Side chains at a TsaE interface: working through a minibinder one substitution at a time

The target is the tRNA threonylcarbamoyladenosine biosynthesis protein TsaE from Candidatus Terrybacteria, and the sequence used here may be one domain of it.

Target sequence: MMIVPSDRSLERLGQRTARRILHQKKRQKGRFAAPSIIALVGPLGAGKTTFLRGFARGLGIRRRVVSPTFLLARRYRIPHRFEIRDSRFEIYPRWFWHLDVYRLHGHKDLAGLDFSEILVDPANIVAIEWAEKVKKALPKRTTWITFRHHSKGRIVHFRKPR

Starting binder, a minibinder of 93 residues: MRRRDRASRFRFTIGDHRFTLYLVRKDNRIVFALRLDDREGAPFIGRADSDDELRDMVAELIRLFALDYGDRFRIDPEELFRKFRRIRRRLLR

Predicted starting complex, target first:
Amino acid sequence: MMIVPSDRSLERLGQRTARRILHQKKRQKGRFAAPSIIALVGPLGAGKTTFLRGFARGLGIRRRVVSPTFLLARRYRIPHRFEIRDSRFEIYPRWFWHLDVYRLHGHKDLAGLDFSEILVDPANIVAIEWAEKVKKALPKRTTWITFRHHSKGRIVHFRKPR
Amino acid sequence: MRRRDRASRFRFTIGDHRFTLYLVRKDNRIVFALRLDDREGAPFIGRADSDDELRDMVAELIRLFALDYGDRFRIDPEELFRKFRRIRRRLLR
């Protein structure tokens, strides 16, 4: 658990998180390759989208990231220069998926969409805002990140998958 | 179960912008993906179960396109809404 004092610090935290995920992915091989899924939980204004702007920058994405609240999902191409080209990286991340499930009623709404394919493809890095609404549809390997307001900024807590 | 999945593709132009709209009826719901054909990496996925939800989604799509493409992006929101609604109603038939 950490206190993050500013929007700039939140963006840097997002950027570091994305770089850590890219590093971890180059260590995955064959049947152990899996998508990276982060689930963001917290009230409006607690820093989820600010974190994701930094996260996307850490993936090399230059387009402005905004929450697709009235849509469901938007994807961004991860630039090829962040692939591990000097090693035999069989499965490389190609897509960053930004989901906002605020308008869904529960996990069964995801089952009626093609989200199961998104959530199992090793080439995907997936960020889900309001993810508690669909928790039952998410793999156990999902990283949960909790954001809360604090008088000195925001509290951010990373929960490791079990 | 696959028997109820119906996929349709529609190409249309609004102003200077060419679109491909993909609609899939899946599990008694309509999911769409919209692509602006002259731009890389712009697919949006959404679902609208009513005309009101469809209007909200169209407004958000236009706002997001304006953020990406600036003042040169001009689309009549009502024209886009009517195209989506017509296609959606056709698939629910």
């Amino acid at each position: 658990m950490m206190i993050v004092p500013s929007d700039r610090s939140l963006e840097r935290l997002g950027q570091r998180t994305a770089r850590r995920i890219l590093h971890q992915k180059k260590r995955q091989k064959g049947r152990f390759a899996a998508p990276s899924i982060i689930a963001l939980v917290g009230p409006l204004g607690a820093g989820k989208t600010t974190f994701l702007r930094g996260f996307a920058r850490g993936l090399g994405i230059r387009r402005r990231v905004v929450s697709p609240t009235f849509l469901l999902a938007r994807r961004y191409r991860i630039p090829h220069r962040f692939e591990i080209r000097d090693s035999r990286f069989e499965i490389y991340p190609r897509w960053f998926w930004h989901l906002d499930v605020y308008r869904l009623h529960g996990h069964k709404d995801l089952a009626g969409l093609d989200f199961s394919e998104i959530l199992v493809d090793p080439a995907n890095i997936v960020a889900i805002e309001w993810a508690e609404k669909v928790k039952k549809a998410l793999p156990k390997r999902t990283t949960w990140i909790t954001f809360r307001h604090h008088s000195k900024g925001r509290i951010v807590h990373f929960r490791k998958p079990r | 179960m696959r028997r109820r999945d119906r996929a349709s593709r529609f190409r249309f132009t609004i102003g200077d912008h060419r679109f491909t709209l993909y609609l899939v009826r899946k599990d008694n719901r309509i999911v769409f993906a919209l692509r602006l054909d002259d731009r890389e990496g712009a697919p949006f996925i959404g679902r609208a179960d009513s005309d009101d939800e469809l209007r909200d989604m169209v407004a958000e799509l236009i706002r997001l396109f304006a953020l990406d493409y600036g003042d040169r992006f001009r689309i009549d929101p009502e024209e886009l809404f009517r195209k989506f609604r017509r296609i959606r109603r056709r698939l629910l038939r």

Every structure and every binding effect described below is computed from structural models; none has been measured.

Trial 1 makes a single substitution in the starting design, which is the first parent: Y69→F, in helix 2 of the binder. The starting complex is not modelled with confidence, so what Y69 touches cannot be stated. The substitution is predicted to destabilize the complex, and the parent stays as it is. The new complex is not placed confidently either, so no contact explains the result. Chemically, the change removes one hydroxyl group and keeps the aromatic ring.

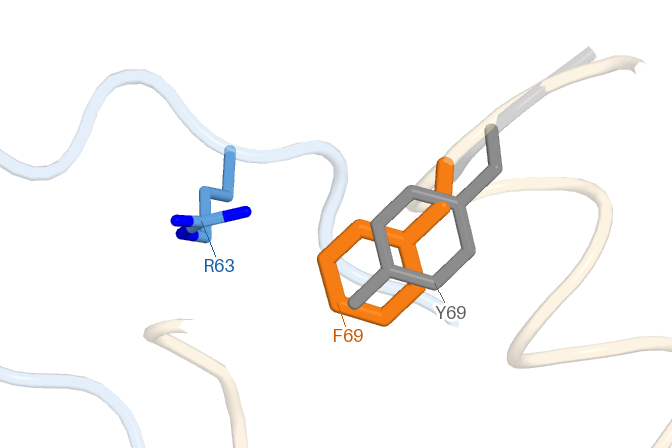
Close-up of Y69→F near target R63, with the old side chain in gray, the new one in orange and the target in blue. Here and below, any dashes link polar atoms that lie close in one sampled model; some don't hold up in repeat predictions, and the text doesn't count them.

Trial 2 pairs A42→E, in the loop before strand 4 of the binder, with L64→I in helix 2. Neither old residue has a contact that can be read with confidence. Together the two substitutions are predicted to stabilize the complex, and both are carried forward into the new parent. The model now shows E42 against target R75 and W95, with a salt bridge to R75, while I64 rests on target R74. An acid facing an arginine is a likely source of the gain, though the trial does not separate it from the leucine-to-isoleucine change.

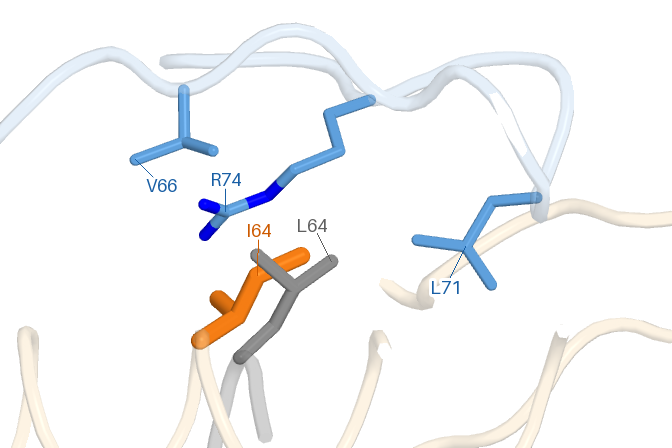
Close-up of L64→I with target residues V66, L71 and R74.

Trial 3 pairs E42→R with E60→S. In the parent, E42 holds its salt bridge to target R75 and also lies against W95. E60, in helix 2, sits against target P68 and F70, and its side chain hydrogen-bonds to the backbone of T69, F70 and L71. The pair is predicted to destabilize the complex strongly, and the parent is kept. The model no longer places the binder with confidence, so the new contacts are unknown. A plausible reason is that R42 would bring positive charge towards an arginine, while S60 is too short to reach as glutamate does; the two effects cannot be told apart.

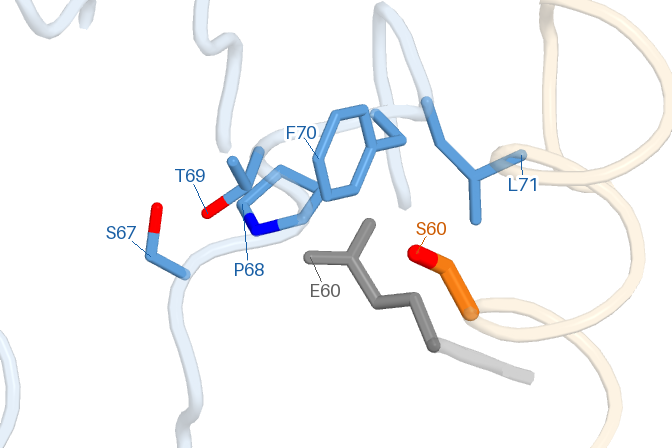
Close-up of E60→S with target residues S67, P68, T69, F70 and L71.

Trial 4 returns to the same two positions with different residues, E42→T and E60→A. The old contacts are those just described: the acid at 42 on target R75 and W95, and the acid at 60 on the loop from P68 to L71. Again the complex is predicted to be strongly destabilized, and the parent does not change. Confident contacts are lost here too. Neither threonine nor alanine carries a charge, so the salt bridge to R75 cannot form, and alanine has no polar group with which to bond to the loop. Repulsion is therefore not needed for a large loss at this pair of sites; absence of the acids may be enough.

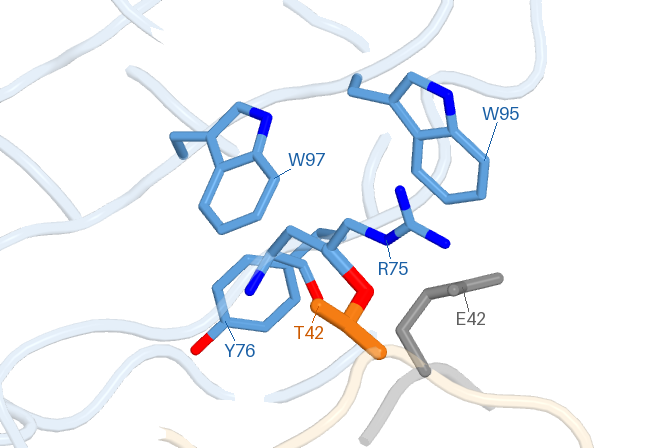
Close-up of E42→T with target residues R75, Y76, W95 and W97.

Trial 5 combines R47→E, in the loop after strand 4, with E53→R in helix 2. In the parent, R47 forms a salt bridge with target D109, and E53 lies against target R103. The double substitution is predicted to destabilize the complex by a large margin, and it is not carried forward. No confident arrangement remains to inspect. The likely reason is charge: each substitution places a side chain near a target residue of the same sign, acid by D109 and base by R103. Which one costs more is not known.

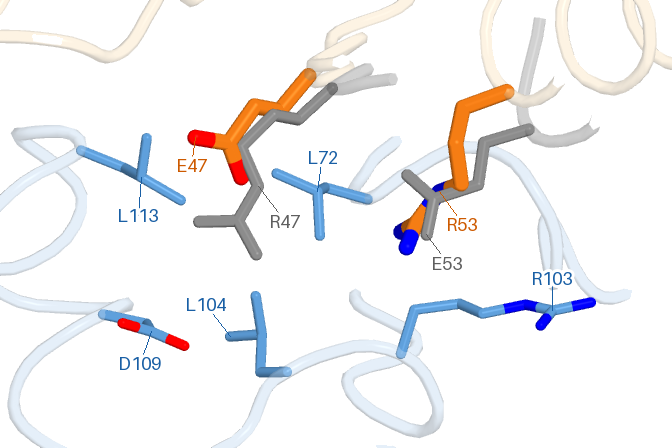
Close-up of R47→E and E53→R with target residues L72, R103, L104, D109 and L113.

Trial 6 combines K26→R in strand 2 with R29→E in strand 3. K26 lies against target G112, and R29 makes a salt bridge with target D109. The outcome is a strong predicted destabilization of the complex, so the parent stands. The new contacts cannot be read. K26→R keeps the positive charge, whereas R29→E reverses one beside an aspartate, so the second change is the more likely culprit. That remains an inference, because the two were not tried separately.

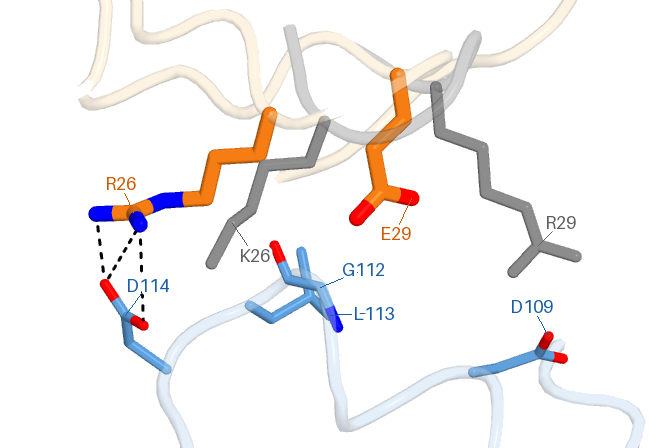
Close-up of K26→R and R29→E with target residues D109, G112, L113 and D114.

Trial 7 joins R25→G in strand 2 to L67→R in helix 2. R25 has no lasting contact with the target, while L67 packs against target R64 and V66. The pair is predicted to destabilize the complex strongly, and the parent is retained. Confidence in the binding pose is lost once more. L67→R swaps a greasy side chain for a charged one next to a target arginine, which probably hurts, but glycine in a strand could also disturb the binder's own fold.

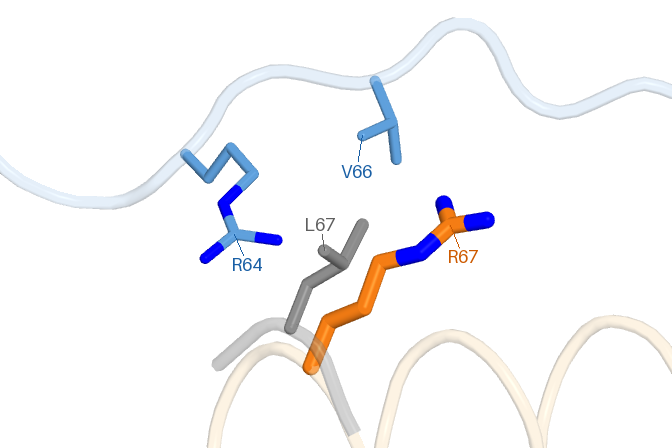
Close-up of L67→R with target residues R64 and V66.

Trial 8 changes two residues on either side of E42: E40→D in the loop and P43→E at the start of strand 4. E40 hydrogen-bonds to target R63 through its backbone, and P43 has no lasting contact. The pair is predicted to stabilize the complex, and both substitutions enter the parent. E43 now pairs backbone to backbone with target R75, packs on it and forms a salt bridge with it. D40 only grazes target R77. E42 gives up R75 and W95 and forms salt bridges with target R63 and R74 instead, while the binder's R35 ends up near R75, like charge near like charge. The new contacts of E43 are the likeliest source of the gain, since acid again meets arginine, but D40 arrives at the same time.

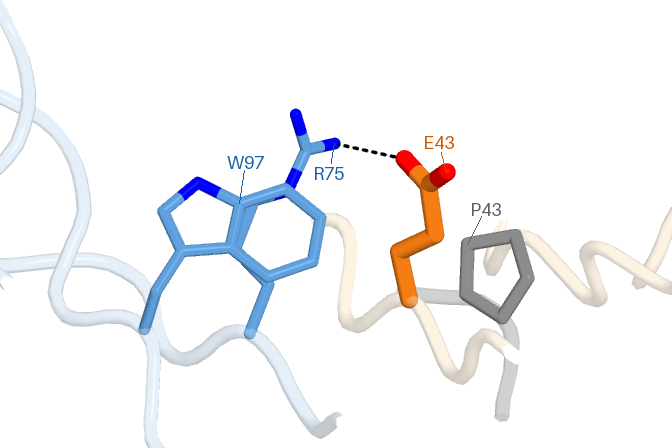
Close-up of P43→E with target residues R75 and W97.

Trial 9 pairs K26→S in strand 2 with F44→Q in strand 4. K26 makes only slight contact with target G112, and F44 packs on target L71 and R74. Together they are predicted to destabilize the complex, and the parent is unchanged. The contacts alone do not show why: S26 hydrogen-bonds to the backbone of G112, Q44 still lies on L71 and R74, and the binder's I64 and L67 gain packing on target R74 and V66. One possibility is that a polar glutamine suits the neighbourhood of L71 less well than an aromatic ring.

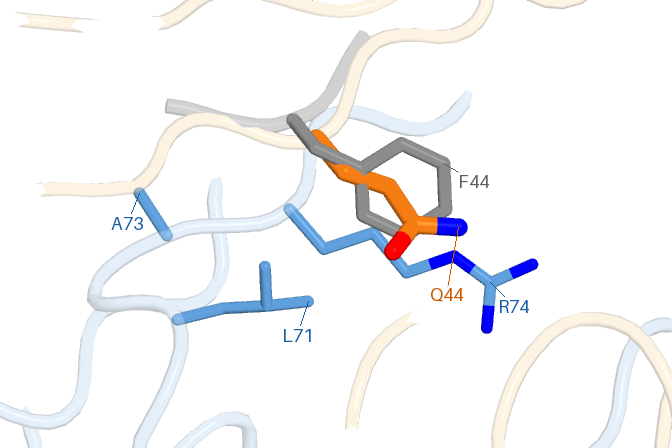
Close-up of F44→Q with target residues L71, A73 and R74.

Trial 10 takes up Y69→F again, now in a parent that carries E42, I64, D40 and E43. Y69 here makes only marginal contact with target R63. This time the substitution is predicted to stabilize the complex, and F69 is carried forward. F69 has no lasting contact with the target, while the binder's E42 gains packing on target Y76. The direct contacts do not account for the improvement. The lesson is about context: the same substitution, made alone both times, gives opposite predictions in two different parents.

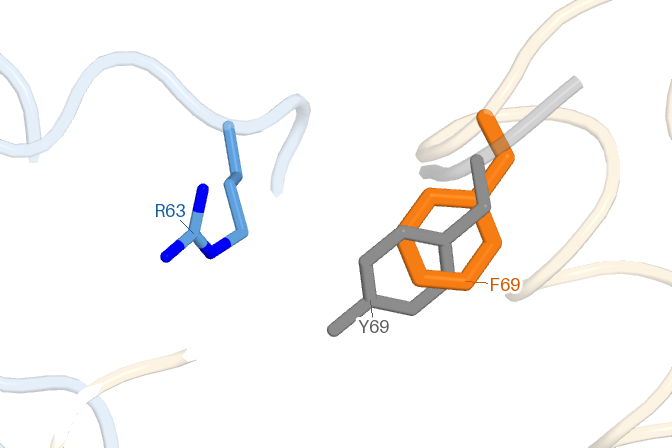
Close-up of Y69→F in the later parent, with target residue R63.

Trial 11 reverses two charges, D56→R in helix 2 and D76→K in a loop. D56 packs on target F70, and D76 has no lasting contact. The pair leaves the predicted stability of the complex about where it was, and the parent is kept. R56 still packs on F70, and K76 still touches nothing for long. F70 carries no charge, which may be why the sign at position 56 matters so little.

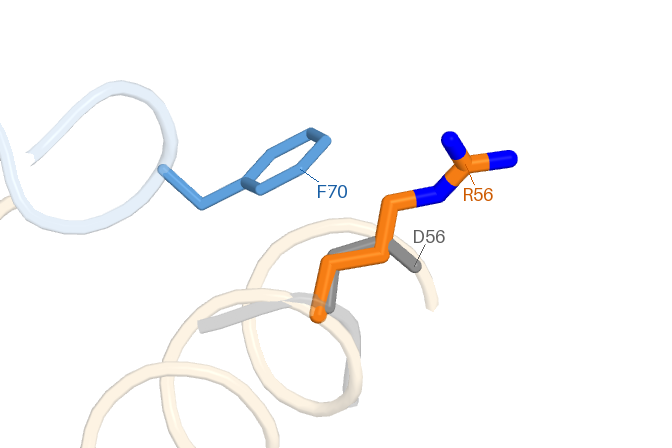
Close-up of D56→R with target residue F70.

Trial 12 is a single substitution, G41→P, in the loop before strand 4. G41 hydrogen-bonds to target R75 through its backbone. Proline here is predicted to destabilize the complex strongly, and the parent keeps its glycine. P41 packs on target W95, but the backbone bond to R75 is gone. The new packing evidently does not repay the loss, and the rigidity of proline may also strain the loop.

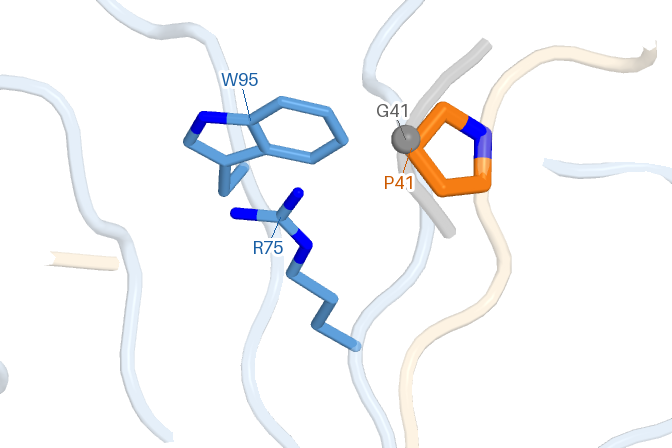
Close-up of G41→P with target residues R75 and W95.

Trial 13 pairs E53→L in helix 2 with R72→N in a loop. E53 packs on target R103 and forms a salt bridge with it; R72 has no lasting contact. The two together are predicted to destabilize the complex, and neither is kept. L53 makes only slight contact with R103, although the binder's D56 picks up a salt bridge to that arginine. Losing the acid at position 53 is the likely cause, as N72 touches nothing, and the rescue by D56 appears incomplete.

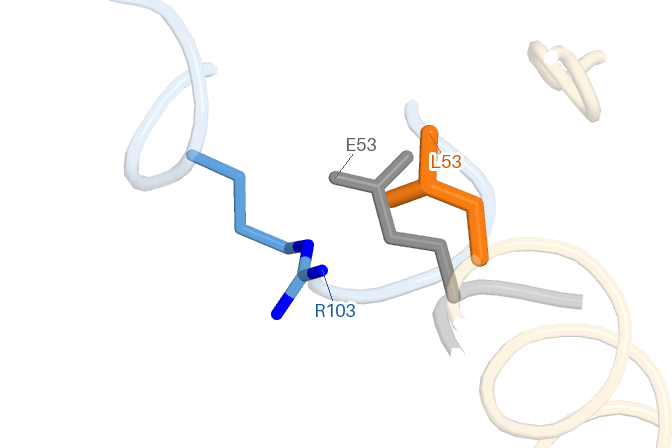
Close-up of E53→L with target residue R103.

Trial 14 pairs R39→Q with E42→F, both in the loop before strand 4. R39 packs on target R63 despite their like charges. E42 by now has a salt bridge with R63, packs on target Y76 and bonds through its side chain to the backbone of R77. The pair is predicted to destabilize the complex strongly, so the parent stays. Q39 hydrogen-bonds to R63, F42 packs on target R74, and the binder's D68 gains a salt bridge with R63. Against that, the salt bridge from R29 to target D109 and the backbone bond from G41 to R75 both disappear, and R35 no longer sits near R75. Phenylalanine cannot replace the charge of E42, which probably accounts for much of the loss.

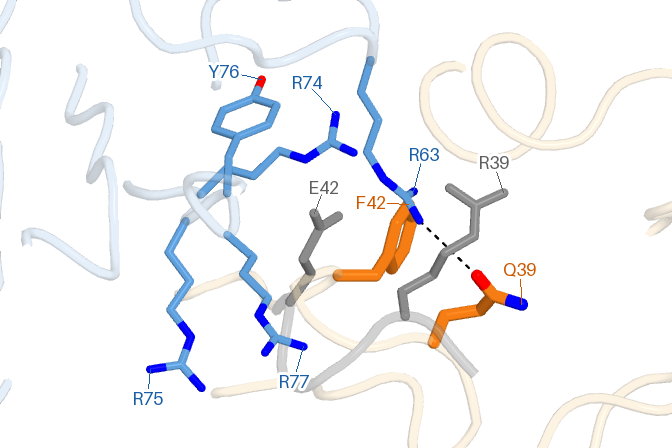
Close-up of R39→Q and E42→F with target residues R63, R74, R75, Y76 and R77.

Trial 15 is a single substitution, D40→L. In the current parent, D40 packs on target R77 and forms a salt bridge with it. Leucine is predicted to destabilize the complex, and the aspartate remains. L40 makes only light contact with target R63, R77 and W95, and the binder's R39 moves out of range of R63. The simplest reading is that leucine has no charge to offer R77.

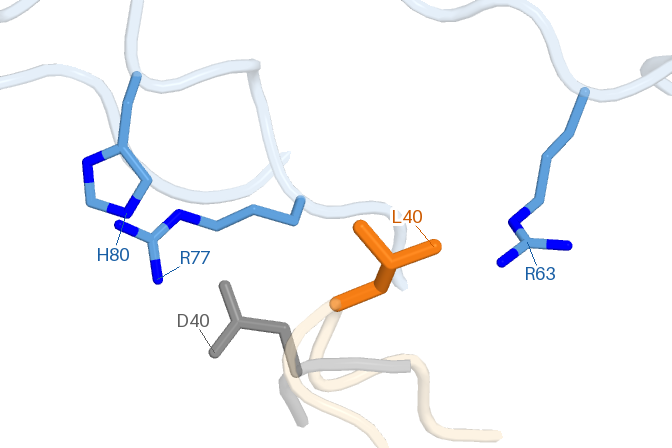
Close-up of D40→L with target residues R63, R77 and H80.

Trial 16 pairs R35→V in strand 3 with E42→W. R35 sits near target R75, like charge to like charge, and E42 has the contacts given in trial 14. The complex is predicted to be strongly destabilized, and the parent is not replaced. V35 has no lasting contact, and W42 packs on target R63. D40 gains a salt bridge with R63 and R47 a side-chain bond to the backbone of D109, but G41 loses its backbone bond to R75. Removing a like charge at 35 does not rescue the pair, and a large aromatic ring seems a poor stand-in for the acid at 42.

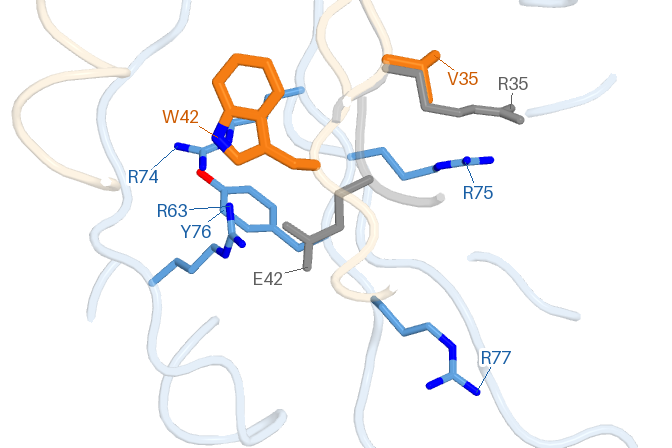
Close-up of R35→V and E42→W with target residues R63, R74, R75, Y76 and R77.

Trial 17 pairs A33→K in strand 3 with R74→K in a loop of the binder. Neither old residue has a lasting contact with the target. The substitutions are predicted to leave the stability of the complex essentially the same, and the parent is retained. K33 forms a salt bridge with target D114, the binder's G46 pairs backbone to backbone with target L71, and R47 bonds to the backbone of D109. R39, however, comes close to target R74, like charge to like charge. The contacts do not settle why these gains fail to show in the outcome.

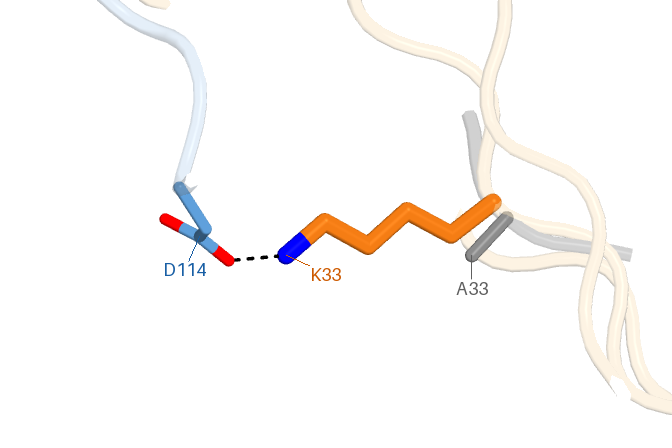
Close-up of A33→K with target residue D114.

The overall best design is therefore the parent that emerges from trial 10, with D40, E42, E43, I64 and F69 in place of the original residues. Its complex is predicted to be far more stable than that of the starting design, and its interface is modelled with confidence.

Final binder: MRRRDRASRFRFTIGDHRFTLYLVRKDNRIVFALRLDDRDGEEFIGRADSDDELRDMVAELIRIFALDFGDRFRIDPEELFRKFRRIRRRLLR

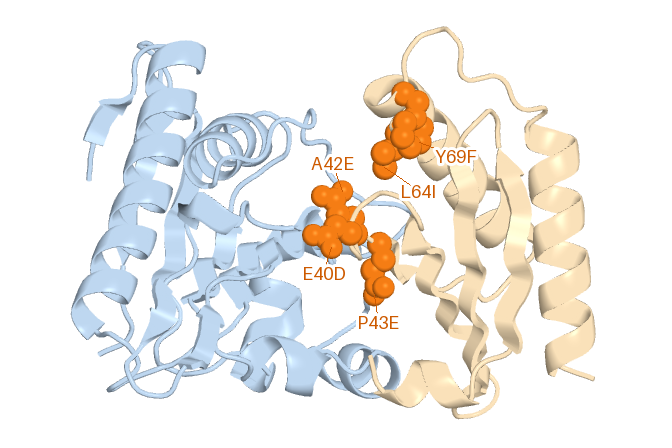
The whole final complex, with the target in pale blue, the binder in pale orange and the side chains that differ from the start as orange spheres.

What does this target want from a binder? Above all, the predictions favor acids facing its arginines. At position 42, glutamate outlasts arginine, threonine, phenylalanine and tryptophan, though each was tried beside another substitution. Aspartate at 40 is better supported, because its replacement by leucine was tested alone. Glutamate at 43 meets R75, but it arrived together with D40. Glutamate at 53 suits R103, and both arginine and leucine there belong to losing pairs.

The loop from P68 to L71 appears to want E60, whose side chain reaches its backbone; serine and alanine fail there, but always alongside a change at 42. Near D109 the need reverses, and basic residues at 29 and 47 fit. Glycine at 41 should stay, since proline alone is costly. Nonpolar side chains at 44 and 67 look favorable beside L71 and V66, with the doubt that comes from paired substitutions. V31, I45, M57 and L61 also pack on nonpolar target residues, but were never varied.

Some positions are permissive or unclear. Position 56 accepts either charge against F70, and the lysine at 33 changes little. The value of phenylalanine at 69 depends on the rest of the design. R35 and R39 sit near target arginines, yet their replacements were tried only together with changes at 42, so whether they help or hurt remains open.

The things to avoid, as far as the predictions go, are a base beside the target's arginines in place of an acid, an acid beside D109, a greasy or aromatic residue where a salt bridge is needed, and proline in the loop that bonds to R75.